Client: The target is bacterial ATPase P: MIAINIPGFKSIQATRLVLDYNGTLAIDGLLIPGVKELLDSLAGNMEIHVITADTFRKAEDELRNIECTIVVLTGENQANKKADCISKLGAEKVIAVGNGRNDALMLKNAALGIAVIQQEGASKEAVLNADIICNDIKDALELMQKPLRLIATLRN

The starting minibinder is: QEEEEEESESFYEMIRRRVLRILEERGDEDDKDDFLKIKEGDKEIYLSKPARRRLRALRERRRRRRQ

Here is the predicted structure of the unmutated complex.
Amino acid sequence: MIAINIPGFKSIQATRLVLDYNGTLAIDGLLIPGVKELLDSLAGNMEIHVITADTFRKAEDELRNIECTIVVLTGENQANKKADCISKLGAEKVIAVGNGRNDALMLKNAALGIAVIQQEGASKEAVLNADIICNDIKDALELMQKPLRLIATLRN
Amino acid sequence: QEEEEEESESFYEMIRRRVLRILEERGDEDDKDDFLKIKEGDKEIYLSKPARRRLRALRERRRRRRQ
Repeated sequence: MIAINIPGFKSIQATRLVLDYNGTLAIDGLLIPGVKELLDSLAGNMEIHVITADTFRKAEDELRNIECTIVVLTGENQANKKADCISKLGAEKVIAVGNGRNDALMLKNAALGIAVIQQEGASKEAVLNADIICNDIKDALELMQKPLRLIATLRN
Repeated sequence: QEEEEEESESFYEMIRRRVLRILEERGDEDDKDDFLKIKEGDKEIYLSKPARRRLRALRERRRRRRQ
């Protein structure tokens, strides 16, 4: 669990980390270097869920040795399906990270939403619905181990 | 609403219980698979080997407390 009181914003007691795969954890289906090690360090305190609309193949190869649950969503209305997933996990207990238009609703509804702007870019909807914007997934993941950075950014 | 939140926790707790039942039945054979797959509606849920090991360890800790 990550428990953080952010003055003027809210108190966060998150037990679950929900991550988009492509454009967030991975570029061209391959995990960004350094991500595995950060996820390994977080797995002791957080349930890690990776949500993807894509076929499982490359994510399977890259994630097999990481303590995580992969949720593959099929069909249309992916933004609503991702938001439904975090609702069923307890949105108030979730930190969500994403970059795409179909991440925007889950980023808005989570206890903390983080948008990342990397080689695939980020949709304006993801950026506008997030609480924090990072330009590197490793910095986004490190915020969860460095709560003073998070407080400094969001406090009022 | 309380019923909606209880059902949401129940859904993922049902998945977790189902996984633990499968792991009990498979024993050491589970280590052969990189992922355990569960299909539920329009979701395919895959638990990695380290995730399954953690669930087994948690179950074992709870069993010791009951003794």

Consultant: All structures and binding outcomes here are computed predictions, not measurements.

Client: What do Leu47→Trp and Ser48→Ala do in the binder's second strand?

Consultant: Predicted affinity decreases sharply, and no reliable complex emerges. Leu47 only grazes the target, whereas Ser48 hydrogen-bonds to the backbone of target Ile66 and Cys68. Losing the hydroxyl or adding tryptophan's bulk could be responsible.

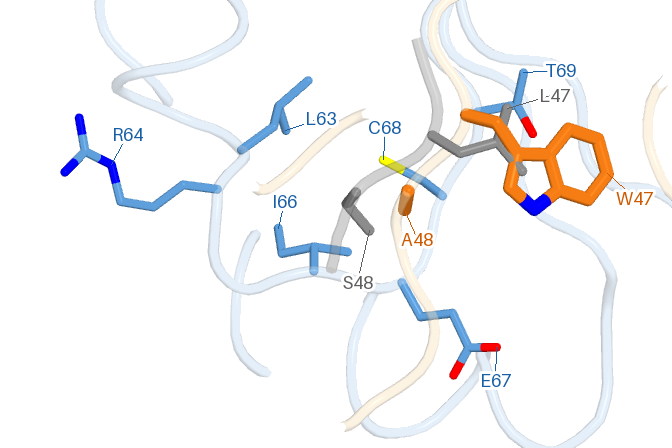
Ser48→Ala and Leu47→Trp near target Ile66 and Cys68, with old side chains gray, new ones orange and target residues blue. Each close-up shows one of several predicted models, with close polar atoms joined by dashes; the description keeps to bonds found in a majority of the models.

Client: And Phe35→Ile in the first strand, with Glu44→Gln in the second?

Consultant: Computed binding goes far down. Phe35 lies against target Phe56, Glu60, Leu63, Arg64 and Ile70; isoleucine reaches only Glu60 and Arg64. Gln44 keeps the backbone hydrogen bond to target Val72, so lost hydrophobic packing is the likelier cause.

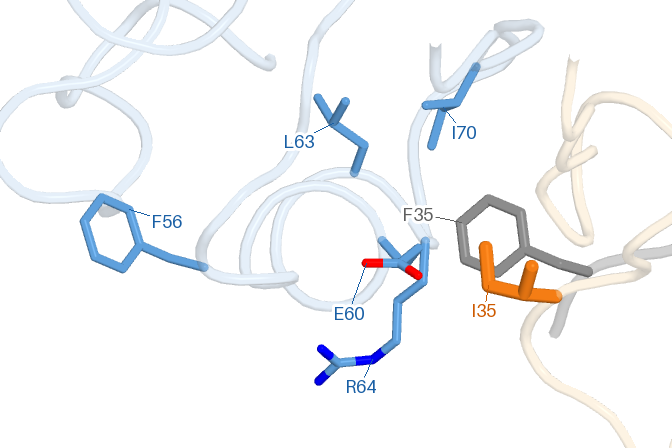
Phe35→Ile beside target Phe56, Leu63 and Ile70.

Client: What about Lys43→His in the second strand and Arg54→Tyr in the third helix?

Consultant: The pair is predicted to be harmful. Their respective salt bridges to target Asp84 and Glu67 disappear, as does packing against target Cys85. This variant cannot separate the two edits.

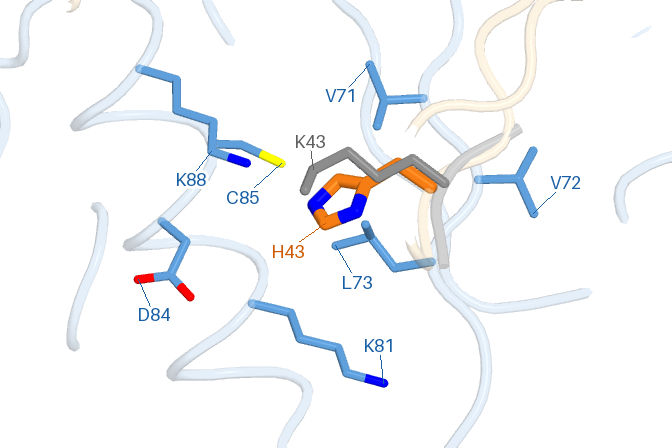
Lys43→His near target Val71, Asp84 and Cys85.

Client: How do Glu6→Asp and Tyr12→Gln fare in the first helix?

Consultant: Predicted affinity increases, making this the working design. Binder position 6 has no lasting contact, while position 12 keeps target Leu89 and loses Lys88. These contacts don't explain the gain.

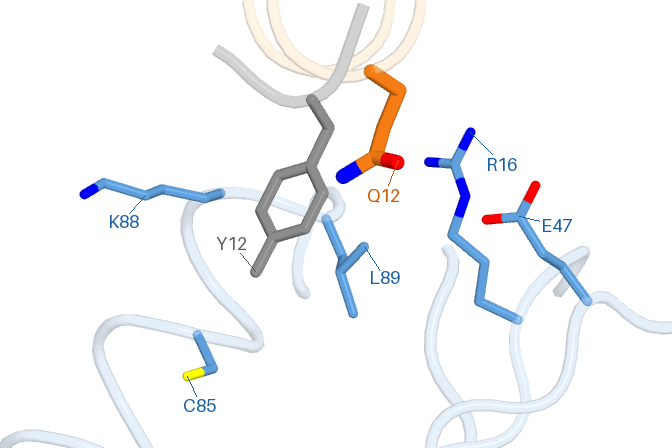
Tyr12→Gln beside target Lys88 and Leu89.

Client: Then Glu9→Asp, Gln12→Val, Asp42→Gln and Lys43→His?

Consultant: Together they are predicted to be harmless, but aren't kept. Salt bridges vanish from Glu9 to target Arg16 and Lys93, Asp42 to target Lys81, and Lys43 to target Asp84. Either these matter little, or Val12's new packing against target Arg16 compensates.

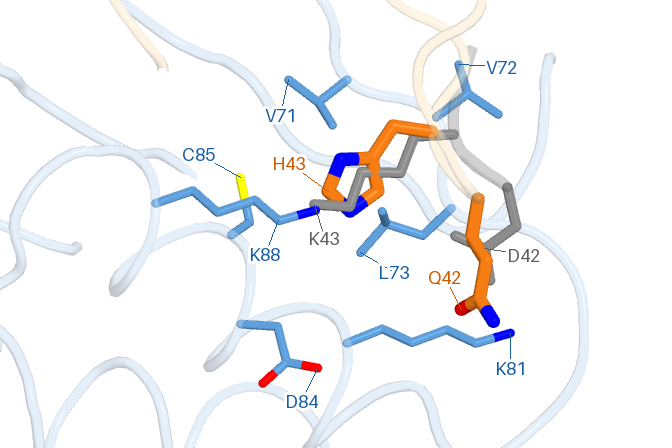
Lys43→His and Asp42→Gln near target Lys81 and Asp84.

Client: What happens with Gln12→Met, Lys43→Phe, Leu47→Met and Pro50→Leu?

Consultant: The modelled interaction gets stronger, and all four enter the working design. Phe43 retains target Val71, Leu73 and Cys85 and now packs against Asp84 and Lys88. A neutral ring plausibly suits this partly hydrophobic patch and removes repulsion from Lys88, although the salt bridges to target Asp84 and Lys81 go. Met12 adds target Arg16 and His49, while Met47 and Leu50 keep the old contacts. No edit can take sole credit.

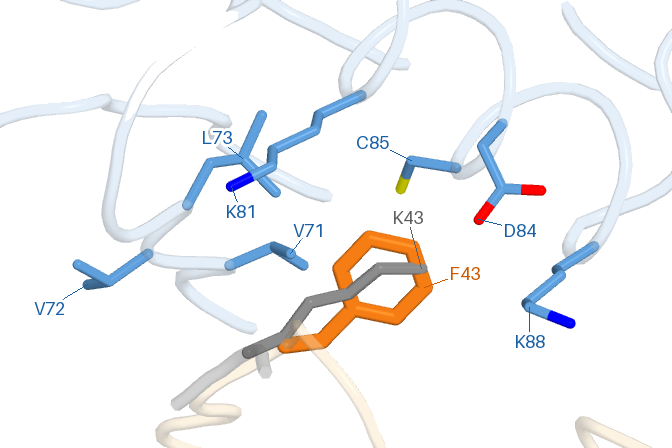
Lys43→Phe among target Val71, Leu73, Cys85 and Lys88.

Client: And Glu7→Pro with Arg59→His, in the first and third helices?

Consultant: Computed binding holds level, so the working design stands. Neither position steadily touches the target, and Met12 loses its contact with target Arg16 at no evident cost.

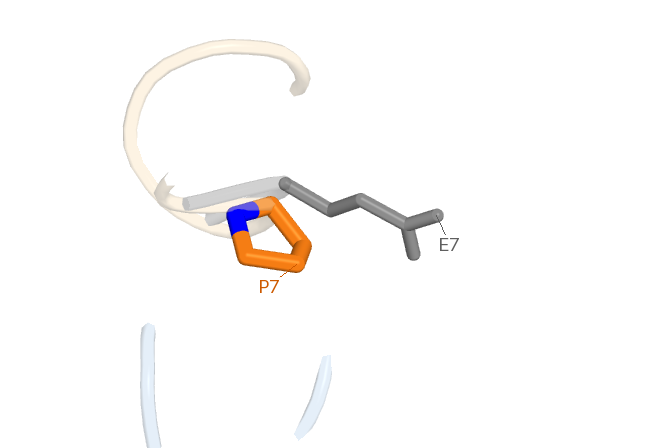
Glu7→Pro, with no target residue close enough to draw.

Client: What of Asp34→Glu, Ser48→Phe, Leu50→Val and Arg54→Gln?

Consultant: This variant is predicted to bind far more weakly, with no dependable placement. Phenylalanine cannot supply Ser48's side-chain hydrogen bonding and may crowd the target backbone, though the other edits could contribute.

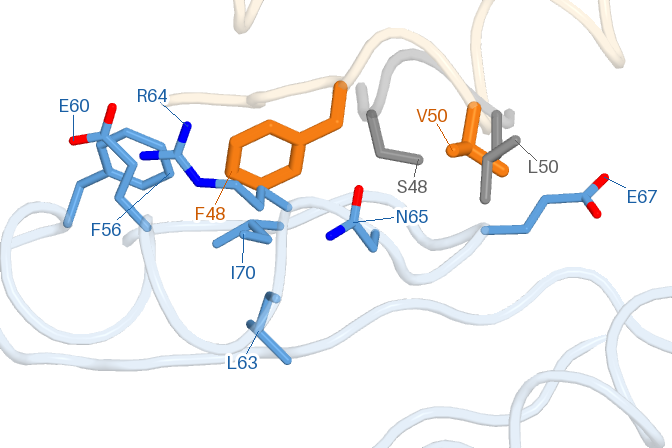
Ser48→Phe and Leu50→Val near target Leu63, Asn65 and Glu67.

Client: Suppose Arg54→Gln comes with just Glu44→Asp?

Consultant: Predicted affinity is about unchanged, and neither is kept. Asp44 preserves the backbone bond to target Val72. Gln54 still rests against target Glu67 without a salt bridge, suggesting that bridge is dispensable, though binder Asp42 also gains contacts with target Thr74 and Lys81.

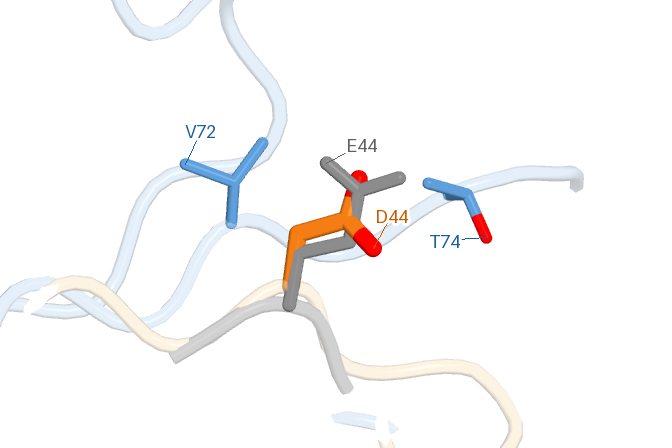
Glu44→Asp beside target Val72 and Thr74.

Client: How about Glu9→Arg with the loop edit Asp34→Thr?

Consultant: Computed binding goes down. Arg9 loses the salt bridges to target Arg16 and Lys93; Thr34 touches target Arg64 but cannot pair with its charge. Losing Glu9's bridges is tolerated in an earlier variant, so suspicion falls on Thr34 or Arg9's positive charge.

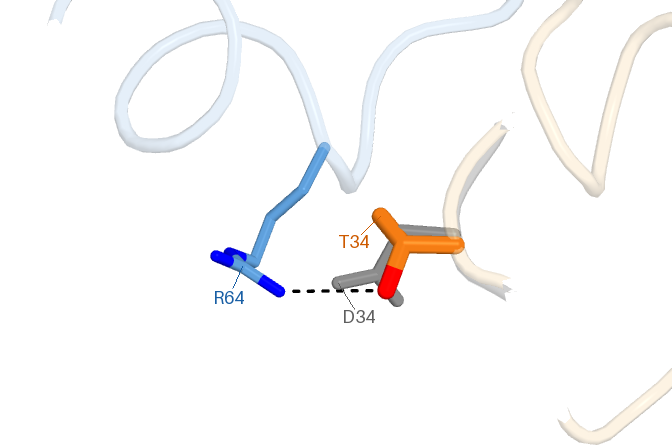
Asp34→Thr beside target Arg64.

Client: And Phe35→Ala, Phe43→Ile, Ala51→Tyr and Arg54→Leu?

Consultant: The modelled interaction gets much weaker. Ala35 loses steady contact, Ile43 loses target Val71 and Asp84, and binder Asp34 releases target Arg64. Tyr51 and Leu54 both lie against target Glu67, but that apparently cannot make up for removing both phenylalanine rings.

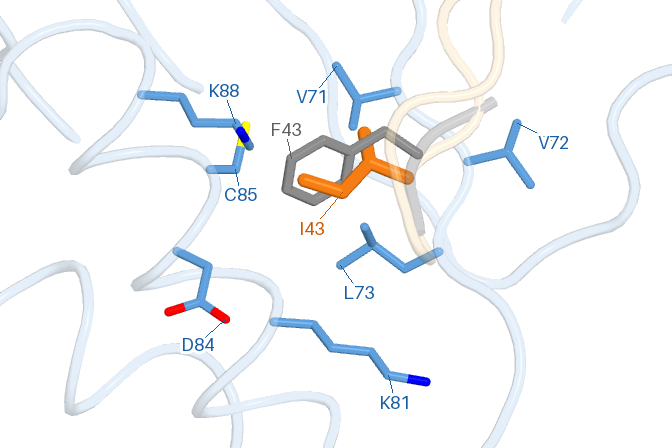
Phe43→Ile near target Val71, Leu73 and Cys85.

Client: What follows from Glu9→Met, Asp34→Ser, Phe43→Asn and Leu50→Gln?

Consultant: Predicted affinity decreases. Met9 forms no salt bridges, Ser34 offers target Arg64 only a hydrogen bond, and small, polar Asn43 merely brushes target Leu73 and Cys85. Gln50 keeps leucine's contacts, so the other three seem likelier causes.

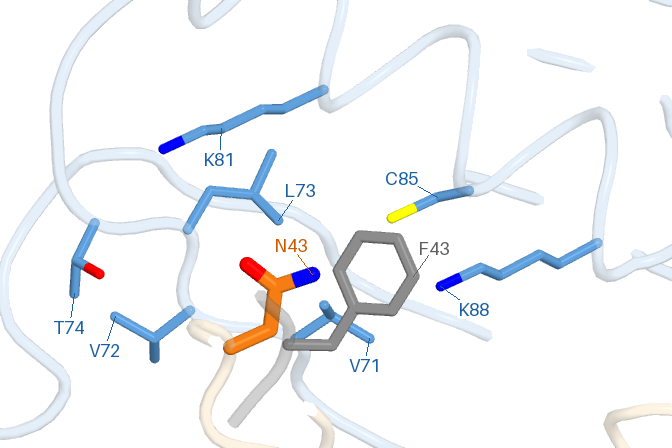
Phe43→Asn near target Leu73 and Cys85.

Client: What do Leu50→Pro and Arg54→Glu do in the third helix?

Consultant: They are predicted to be harmless, leaving the working design as it is. Proline covers target Asn65, Ile66 and Glu67 as leucine does. Glu54 sits against target Glu67 despite their like charges, again suggesting charge matters little there.

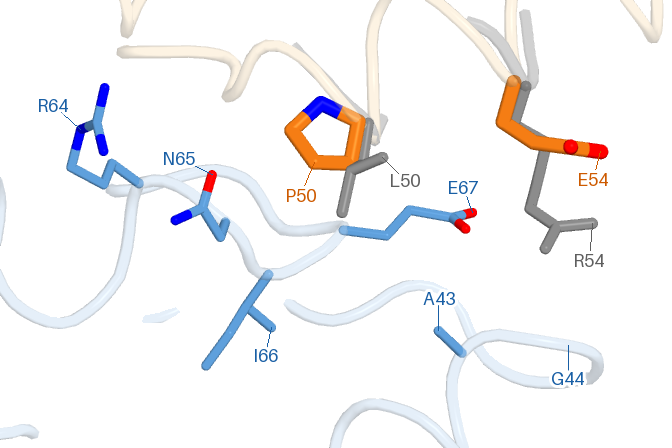
Leu50→Pro and Arg54→Glu near target Asn65, Ile66 and Glu67.

Client: And the binder edits Arg16→Lys, Asp31→Glu, Lys49→Arg and Leu58→Val?

Consultant: Computed binding goes up, and these helix edits join the working design. Lys16 keeps the salt bridge to target Glu47 and stays near the target's own Arg16. The others make no steady contact, so the gain is unexplained.

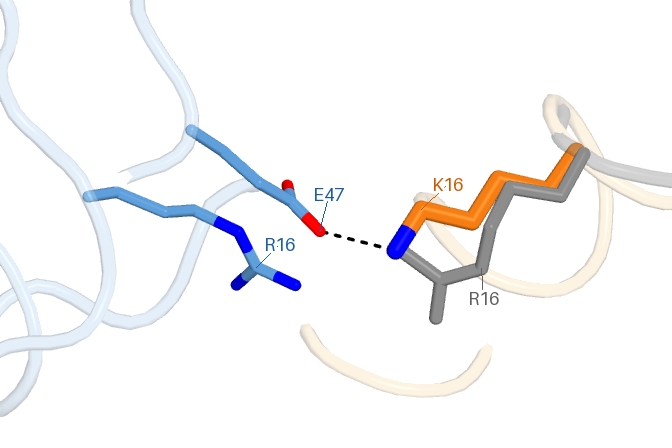
Binder Arg16→Lys beside target Arg16 and Glu47.

Client: How does Glu29→Ala fare with Asp42→Glu?

Consultant: The modelled interaction stays much the same, and neither is adopted. Binder position 29, in the second helix, has no lasting contact. In the loop, Glu42 turns a glancing contact with target Lys81 into a salt bridge, perhaps too exposed to water to help.

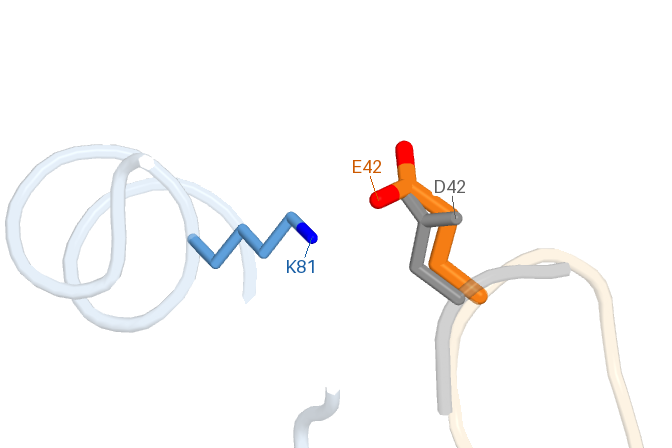
Asp42→Glu beside target Lys81.

Client: What about Ser8→Ala, Glu9→Lys, Edits Glu44→Leu and Tyr46→Leu?

Consultant: The set is predicted to be very harmful, with no trustworthy bound structure. In the working design, Tyr46 packs against target Phe56 and Val72 and pairs with the backbone of Ile70. Leucine may fill that space poorly, and Lys9 may repel target Lys93.

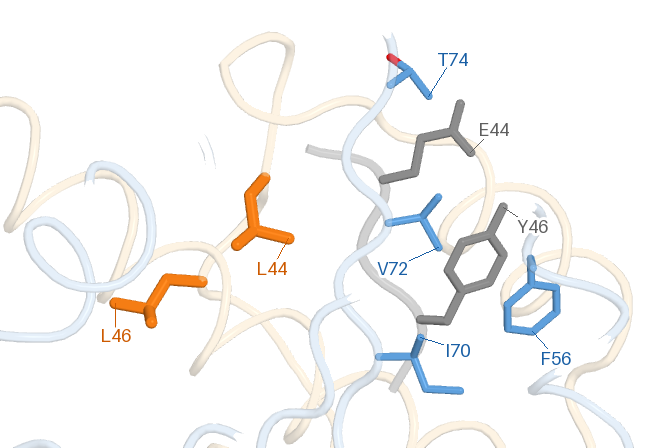
Tyr46→Leu and Glu44→Leu laid onto the earlier design's pose, near target Phe56 and Val72.

Client: And Glu5→Thr, Ile45→Thr, Tyr46→Trp and Ala51→Lys?

Consultant: Predicted affinity decreases steeply, and the binder's placement is again uncertain. Glu5 and Ile45 only skim the target, while Ala51 rests against target Glu67. Larger side chains at binder positions 46 or 51 may not fit, but neither is tested alone.

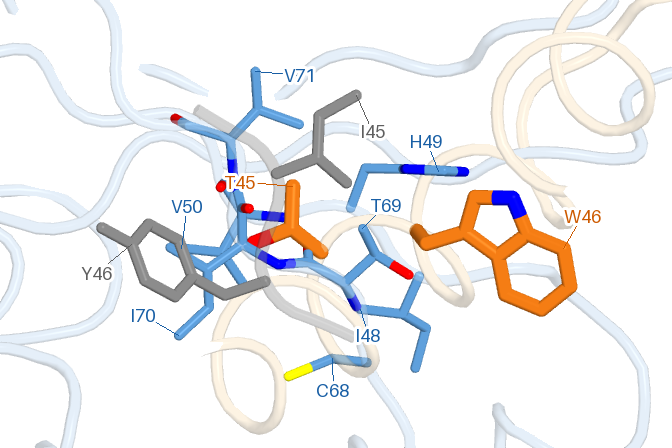
Tyr46→Trp and Ile45→Thr laid onto the earlier design's pose, near target Thr69 and Ile70.

Client: Which design is best overall?

Consultant: The one carrying Glu6→Asp, Tyr12→Met, Arg16→Lys, Asp31→Glu, Lys43→Phe, Leu47→Met, Lys49→Arg, Pro50→Leu and Leu58→Val. It is predicted to bind far more tightly than the start, with a confidently modelled interface: QEEEEDESESFMEMIKRRVLRILEERGDEDEKDDFLKIKEGDFEIYMSRLARRRLRAVRERRRRRRQ

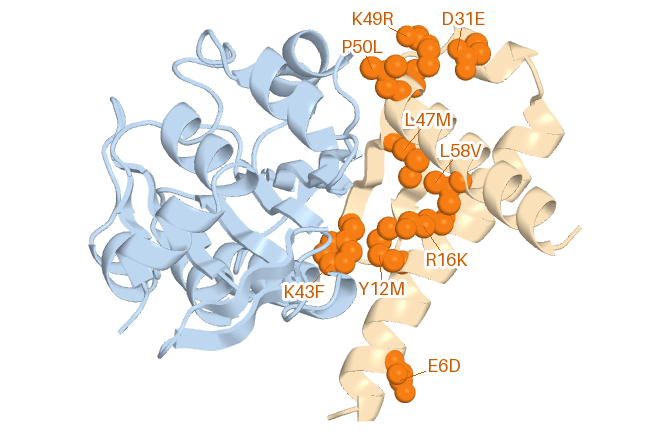
The final complex, target pale blue and binder pale orange, with side chains that differ from the start as orange spheres.

Client: So what does this target want from a binder?

Consultant: The predictions favor a strand whose positions 44, 46 and 48 pair with the backbone of target Val72, Ile70 and Cys68, with a small hydrogen-bonding serine at 48. They favor aromatic rings around it: Phe35 against target Phe56, Leu63 and Ile70; Phe43 against target Val71, Leu73 and Cys85; and Tyr46 against target Phe56 and Val72.

Further out, the favored design sets hydrophobic Met12 against target Leu89, acidic Asp34 by target Arg64, and basic Lys16 by target Glu47. Binder positions 42, 50 and 54 appear more forgiving. The predictions argue against shrinking Phe35 or Phe43, replacing Tyr46 or Ser48, neutralizing Asp34, or making position 9 positive, though each caution is inferred from variants with several edits.